Student: The target is a thioredoxin family protein from Rhodospirillales: MRRLAIILALLPCLAAQAAWADELVMFERSGCSWCERWHREVGQAYPNSSESAQAPLRVVSLDRARPGDLKNLGPIRFTPTFVVIACGQEKGRITGYPGAMHFWGLLDSLLERPAAC

The starting antibody Fv, numbered sequentially along each chain, is: VH: DVQLQESGPSLVKPSQTLSLTCSVTGDSISSHIWSWIRKFPGNRLEYMGYVHNSGVTNYNPSLKSRISITRDTSKNQYYLDLNSVTTEDTATYYCANLFRFYWGQGTLVTVSA VL: DIVLTQSPATLSVTPGNSVSLSCRASQSVYNYLHWYQQKSHESPRLLIKAVSTRASGIPSRFSGSGSGTDFTLSINSVETEDFGMYFCQQLKFDSVTFGGGTKLEIK

Backbone model:
């Protein structure tokens, strides 16, 4: 008569998903020497950085159709171009690669801006 | 307010390693890049290098074989080690953030037998 | 390395007069040039960033100008607290160099 209480109560492991992560989107294209330089000088270290913990990297090629969630960004006229996305909106951008010291400094300034959300 | 404070020996013998600490308050070194600069007698300033929170470094090529810059984010400190010093390494040593324009007070290190 | 040449090495001026300090780069540093003041036994103090932007709290008598390879720091109506060393500094990519400095002293 008493059949099992199926423990199918899905664990509410979802409660932490309200935290907003920024995203760093790098727009690049084939043959971009400054993009290759960024990958060598910054990109190799980026996963180990506190900046990546706040804004995980997504690399997007301009040689392909832009992903739908990025269609509302303004024009991307240079490669590399880096866009910080917060709450689905552009928080700011870095056009071109100005060297590692400037890149980290500009990125840190963008990450410190309040999010629109 | 952000404050940078250098600490370490004021006298080091030739051929030894000069070791300095920069203690940072009011900001976290787990962000940004953090540098060492020195000023020689005669007011010449020289950039020595930086460390980023990822552990990546950049060094002045003139020092690359002798210099190490490291950090400890749990102590909010970063460090300079300069190996095989000579009397020509006598200088006032500054820690700095060159993008935020923070500077420490400087510490004079004399290299003398 | 990018060499910054400052001139003159020493500039003697009567308070109230205006002066210009020169910084010349061995190659273009675009607008990545900064000016610092350093008084005896003090750390460098930022005056002007990116050629012409005054740092917070810097009096309007300080101004910067120039581009590419030739840069000028101007001080209108020098005051007694302005005496000391002045350095230009470039930060182009990962290259960081300082000028040799100009000592501003009372005439």
């Amino acid at each position: 008569m008493r059949r099992l209480a199926i423990i199918l109560a899905l664990l509410p492991c979802l409660a932490a998903q309200a935290a907003w992560a920024d995203e760093l989107v790098m727009f690049e294209r084939s043959g971009c020497s400054w993009c290759e330089r960024w990958h060598r000088e910054v990109g190799q270290a980026y996963p180990n950085s506190s900046e990546s913990a706040q804004a995980p990297l997504r690399v997007v090629s301009l040689d392909r159709a832009r992903p739908g969630d990025l269609k509302n960004l303004g024009p991307i006229r240079f490669t590399p171009t880096f866009v910080v996305i917060a709450c689905g909106q552009e928080k700011g951008r870095i056009t071109g690669y100005p060297g590692a010291m400037h890149f980290w400094g500009l990125l840190d300034s963008l990450l410190e801006r309040p999010a629109a959300c | 307010d952000v404050q940078l404070q250098e600490s370490g020996p004021s006298l080091v013998k030739p051929s030894q390693t000069l070791s300095l600490t920069c203690s940072v308050t009011g900001d976290s070194i787990s962000s940004h890049i953090w540098s060492w600069i020195r000023k020689f007698p005669g007011n010449r300033l020289e950039y020595m290098g930086y460390v980023h929170n990822s552990g990546v470094t950049n060094y002045n090529p003139s020092l690359k074989s002798r210099i190490s810059i490291t950090r400890d984010t749990s102590k909010n400190q970063y460090y300079l080690d300069l190996n095989s010093v000579t009397t020509e390494d006598t200088a006032t040593y500054y820690c700095a953030n060159l993008f935020r324009f923070y500077w420490g007070q400087g510490t004079l290190v004399t290299v003398s037998a | 390395d990018i060499v910054l040449t400052q001139s003159p090495a020493t500039l003697s001026v009567t308070p109230g007069n205006s002066v210009s300090l020169s910084c010349r780069a061995s190659q273009s540093v675009y607008n990545y040039l900064h000016w610092y003041q350093q008084k005896s036994h003090e750390s460098p103090r930022l005056l002007i960033k990116a050629v012409s932007t005054r740092a917070s709290g810097i009096p309007s008598r300080f101004s910067g100008s120039g581009s590419g390879t030739d840069f000028t720091l101007s001080i209108n109506s020098v005051e007694t607290e302005d005496f000391g060393m002045y350095f230009c500094q470039q930060l182009k990519f990962d290259s960081v160099t300082f000028g040799g400095g100009t000592k501003l002293e009372i005439k």

Tutor: Every structure and binding outcome here is a computed prediction, not an assay measurement.

Student: Does heavy H52->L with light D94->L improve predicted binding?

Tutor: No, it is a large regression. Heavy H52, in CDR-H2, normally hydrogen-bonds to target E51 and rests against W104. Light D94, in CDR-L3, hydrogen-bonds to the target backbone at A100 and M101. Leucine side chains cannot form these bonds, and the variant has no reliable placement. The starting design remains the incumbent.

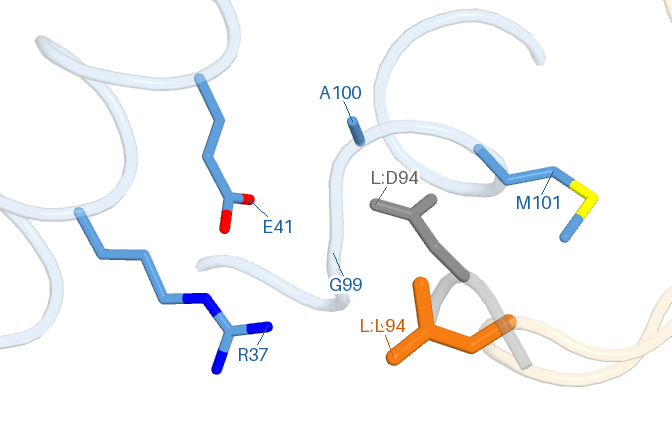
Light D94->L near target E41, A100 and M101, with the old side chain gray, the new one orange and target residues blue. Only one of the repeated predictions is pictured each time, with dashes for its possible hydrogen bonds; only those that persist from model to model count as bonds in the text.

Student: Is binding preserved, improved or reduced following heavy S30->E and heavy F99->Y?

Tutor: Reduced, in the prediction. Heavy position 30, in CDR-H1, loses its backbone hydrogen bond to target S50. In CDR-H3, the tyrosine lies against target H102 and G105 as phenylalanine does, so the contacts reveal no cost from its hydroxyl.

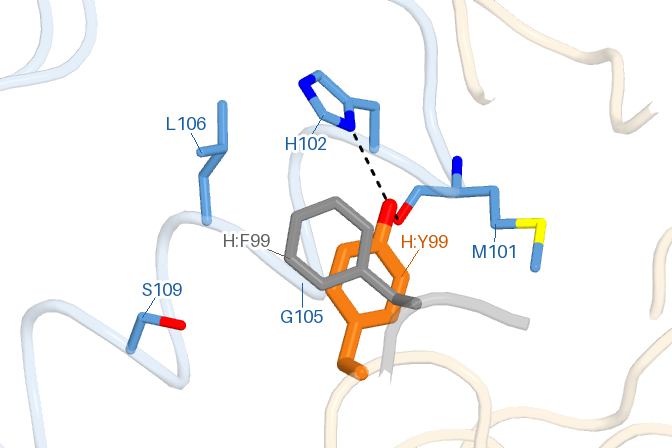
Heavy F99->Y beside target H102 and G105.

Student: How should heavy N53->S with light D94->Q affect complex formation?

Tutor: It is predicted to be strongly disfavoured. Heavy N53 hydrogen-bonds to target S50 and E51, which the shorter serine only grazes. Light Q94 removes a negative charge near target E41 but loses the backbone bonds to A100 and M101. Polarity alone seems insufficient; reach and geometry probably matter.

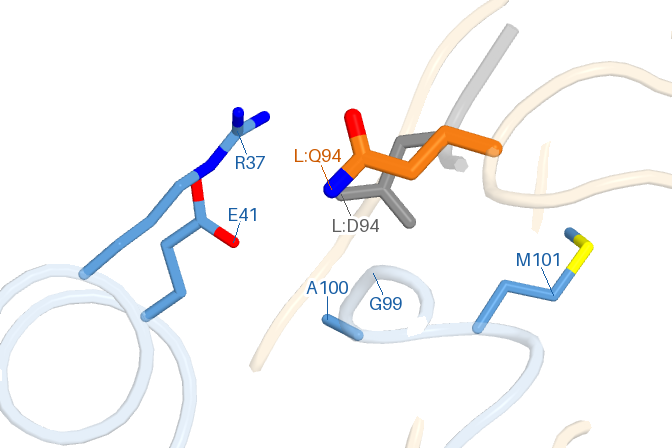
Light D94->Q near target E41, A100 and M101.

Student: What is the expected outcome of heavy H52->L with light L91->N?

Tutor: Probably much diminished binding. Heavy L52 loses target E51 and W104, and neighbouring bonds to S50 go too. Light N91, in CDR-L3, stays against target M101 and trades packing on H102 for a backbone hydrogen bond. Even a new salt bridge between light D94 and target R37 does not compensate.

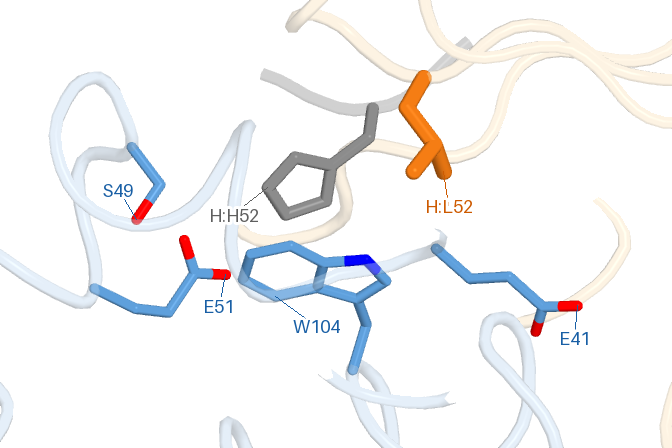
Heavy H52->L near target E51 and W104.

Student: How does heavy S30->E with heavy S31->I compare with the incumbent in affinity?

Tutor: Its predicted affinity is a close match, so neither mutation is kept. Heavy E30 retains the backbone bond to target S50, which needs no particular side chain. Heavy position 31 goes from skimming S50 to lying against target D108, a charged partner offering isoleucine little.

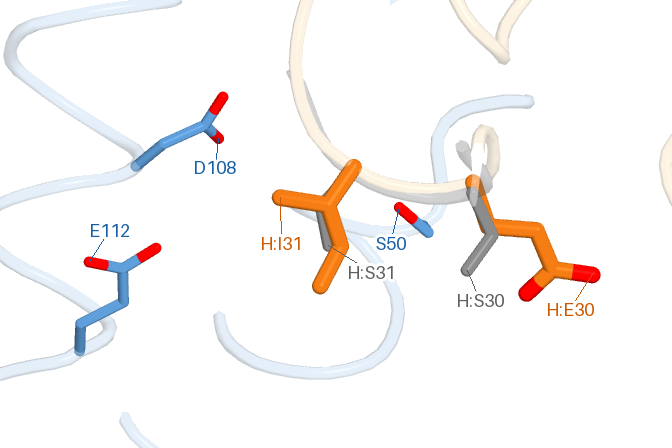
Heavy S30->E and S31->I near target S50 and D108.

Student: Does heavy S31->I with heavy N53->T bind more tightly than the incumbent?

Tutor: No, less tightly, by prediction. Heavy I31 now meets target E51, while heavy T53 has no stable contact. Since the isoleucine is tolerated in the previous variant, losing the asparagine's bonds to target S50 and E51 is the likelier cause.

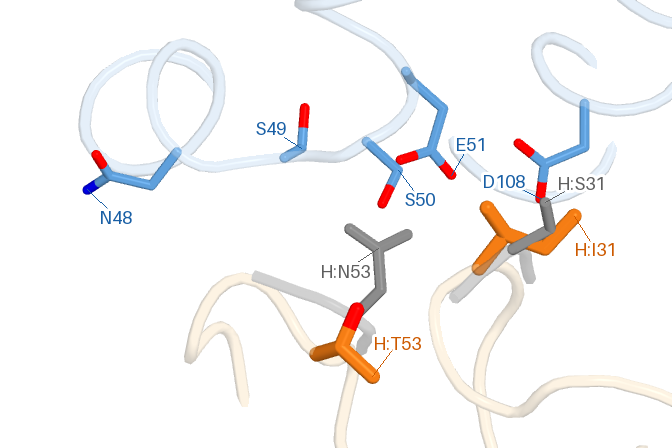
Heavy S31->I and N53->T near target S50, E51 and D108.

Student: Is heavy H52->T with light Y32->E an improvement?

Tutor: No, a large predicted regression, with no trustworthy pose. The variant removes the histidine serving target E51 and W104, and the CDR-L1 ring covering target H102. Either loss could be responsible.

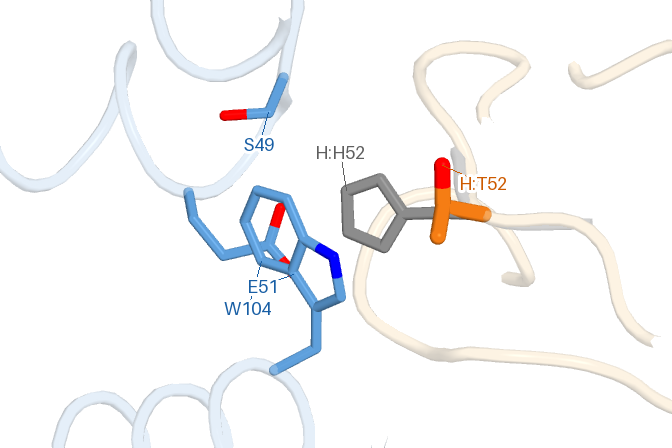
Heavy H52->T near target E51 and W104, with the variant laid onto the incumbent's pose.

Student: What happens to binding following light L91->D and light F93->Q?

Tutor: It is predicted to improve, making this the incumbent. Light D91 stays against target M101 and exchanges packing on H102 for a backbone hydrogen bond. Light F93 rests on target W34, P98 and G99; glutamine keeps W34 and adds hydrogen bonds to R37 and the G99 backbone. This patch apparently accommodates polar groups, though the credit cannot be divided.

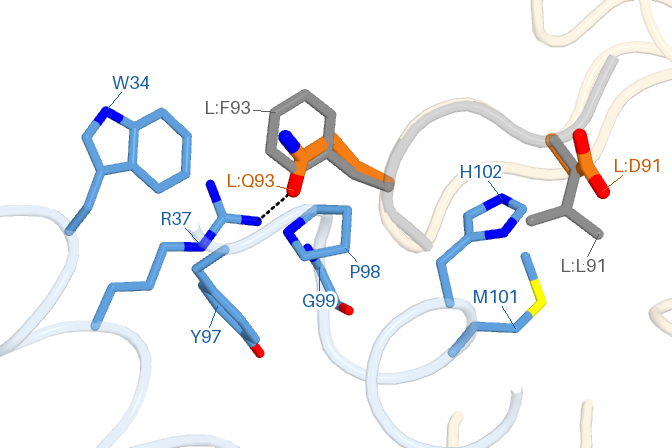
Light L91->D and F93->Q among target W34, R37, G99, M101 and H102.

Student: What do heavy S30->Y and heavy Y50->W do to complex formation?

Tutor: It is predicted to be favoured, and both are carried forward. Heavy Y30 gives up the bond to target S50 and lies against L111 and E112. Heavy W50, in CDR-H2, covers target A100 as well as M101, and heavy L98 joins it on M101. The larger rings plausibly bury more surface.

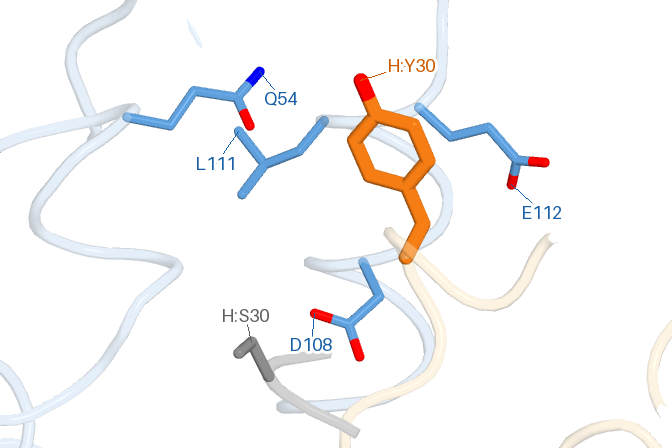
Heavy S30->Y near target L111 and E112, with the old binder laid onto the new pose.

Student: What do you expect from heavy S54->A with light D91->S?

Tutor: Probably diminished binding. Heavy A54 keeps the serine's contacts with target N48 and S49. Light S91 hydrogen-bonds to target H102 but leaves M101, and heavy Y30 retreats from L111 and E112 to S50. The lost packing may outweigh the added bonds.

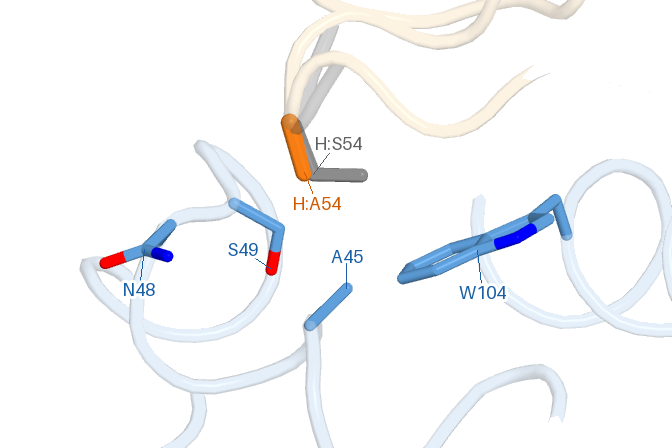
Heavy S54->A beside target N48 and S49.

Student: How does heavy S54->Y with light D94->L compare with the incumbent?

Tutor: It falls far short in predicted affinity and finds no dependable pose. Tyrosine may crowd target N48 and S49, but light L94 again removes the aspartate that bonds to the A100 and M101 backbone, a loss shared by earlier poor variants.

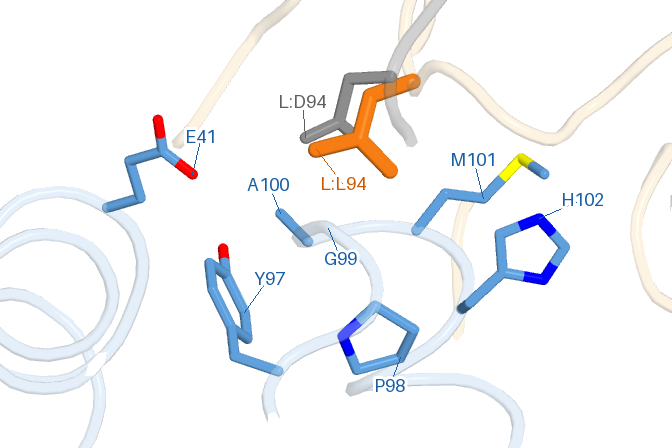
Light D94->L near target A100 and M101, with the variant laid onto the incumbent's pose.

Student: Does heavy N53->I with heavy L98->H bind more tightly?

Tutor: No, it is modelled to bind far less tightly. Heavy H98, in CDR-H3, still touches target M101, but isoleucine cannot reproduce the asparagine's hydrogen bonds to S50 and E51. Serine and threonine miss them too, suggesting the amide matters.

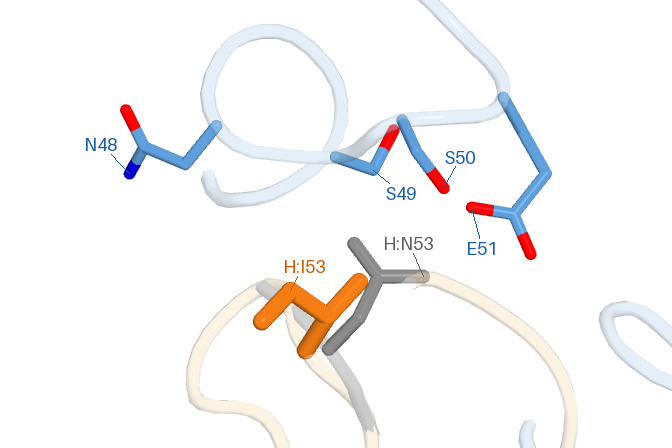
Heavy N53->I beside target S50 and E51.

Student: Is heavy L98->K with light D91->E an improvement?

Tutor: No, the prediction is a large regression. Heavy K98 abandons target M101 for a salt bridge with D108. Light E91 keeps M101 but loses the backbone bond to H102, and heavy Y30 slips off L111 and E112. The new charge pair apparently cannot repay those losses.

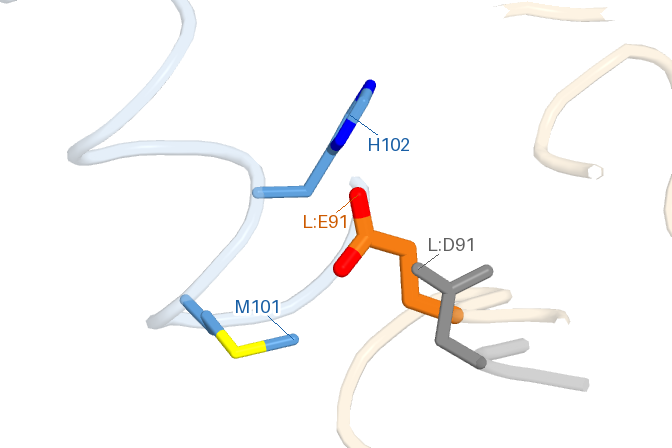
Light D91->E beside target M101 and H102.

Student: Is binding preserved, improved or reduced with heavy Y30->H and light D91->Y?

Tutor: Greatly reduced, as computed. Heavy H30 leaves target L111 and E112 for a backbone bond to S50. Light Y91 engages target H102 but loses M101, as does heavy L98. The bulky ring may disturb the fit there.

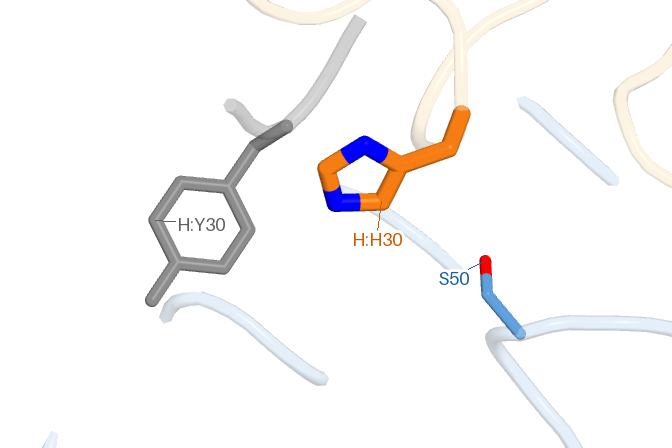
Heavy Y30->H near target S50, with the old binder laid onto the new pose.

Student: How should heavy V56->T with light Q93->M affect complex formation?

Tutor: It is predicted to be essentially unaffected, so the incumbent stays. Heavy position 56 only brushes target A45 either way. Light M93 keeps target W34 and P98 and replaces the G99 hydrogen bond with packing, suggesting that bond is dispensable.

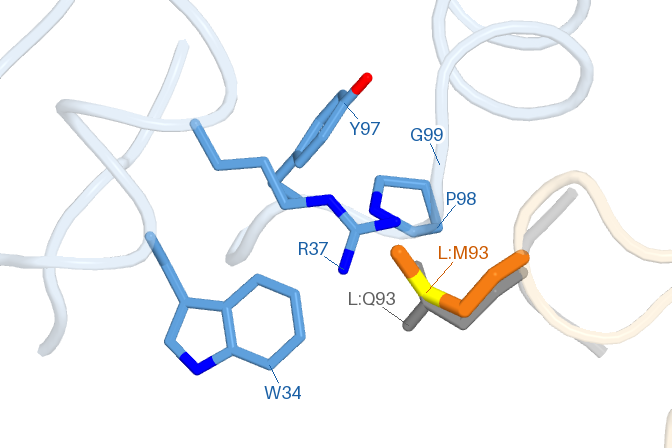
Light Q93->M beside target W34, P98 and G99.

Student: What is the expected outcome of heavy I29->R with heavy I33->T?

Tutor: Probably improved binding, and this becomes the incumbent. Heavy position 29 has no lasting target contact before or after. Heavy T33 only grazes target M101 and W104, where isoleucine packs, while heavy S54 gains target A45. These contacts do not readily explain the gain.

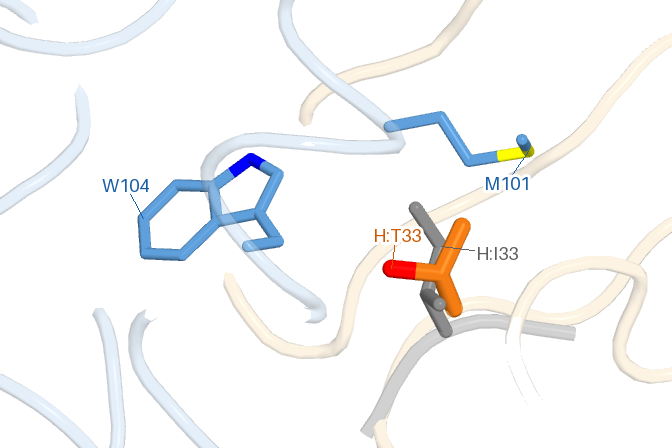
Heavy I33->T beside target M101 and W104.

Student: Which design is best overall?

Tutor: This latest one, carrying heavy I29->R, S30->Y, I33->T and Y50->W with light L91->D and F93->Q. It has a confidently modelled interface and far better predicted binding than the start: VH: DVQLQESGPSLVKPSQTLSLTCSVTGDSRYSHTWSWIRKFPGNRLEYMGWVHNSGVTNYNPSLKSRISITRDTSKNQYYLDLNSVTTEDTATYYCANLFRFYWGQGTLVTVSA VL: DIVLTQSPATLSVTPGNSVSLSCRASQSVYNYLHWYQQKSHESPRLLIKAVSTRASGIPSRFSGSGSGTDFTLSINSVETEDFGMYFCQQDKQDSVTFGGGTKLEIK

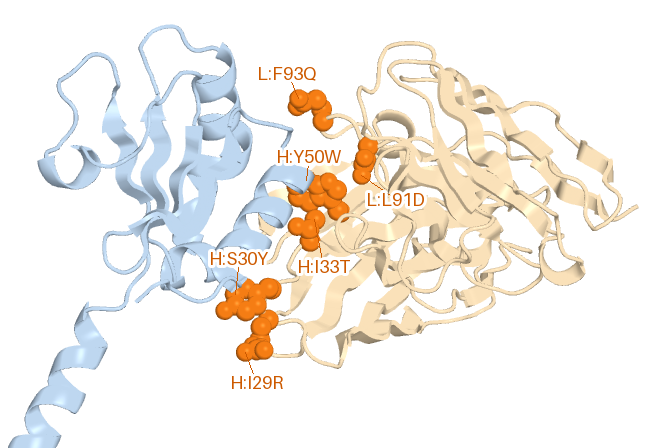
The final complex, target pale blue and binder pale orange, with side chains that differ from the start as orange spheres.

Student: What does this target want from a binder?

Tutor: The predictions favour keeping three polar anchors: heavy H52 against target E51 and W104, heavy N53 bonding to S50 and E51, and light D94 bonding to the A100 and M101 backbone, despite nearby E41. Every variant replacing one fares worse, though always alongside another mutation.

They also favour surrounding target M101 with heavy W50, heavy L98 and a compact light D91, and placing heavy Y30 on L111 and E112. Light Y32 and heavy F99 cover target H102, and heavy R100 pairs with E112, although its importance is untested. Light position 93 accepts glutamine or methionine against target W34 and P98.

Avoid hydrophobic or merely similar substitutes for the anchors, long or bulky side chains at light position 91, and trading packing on target M101 for an extra hydrogen bond or salt bridge.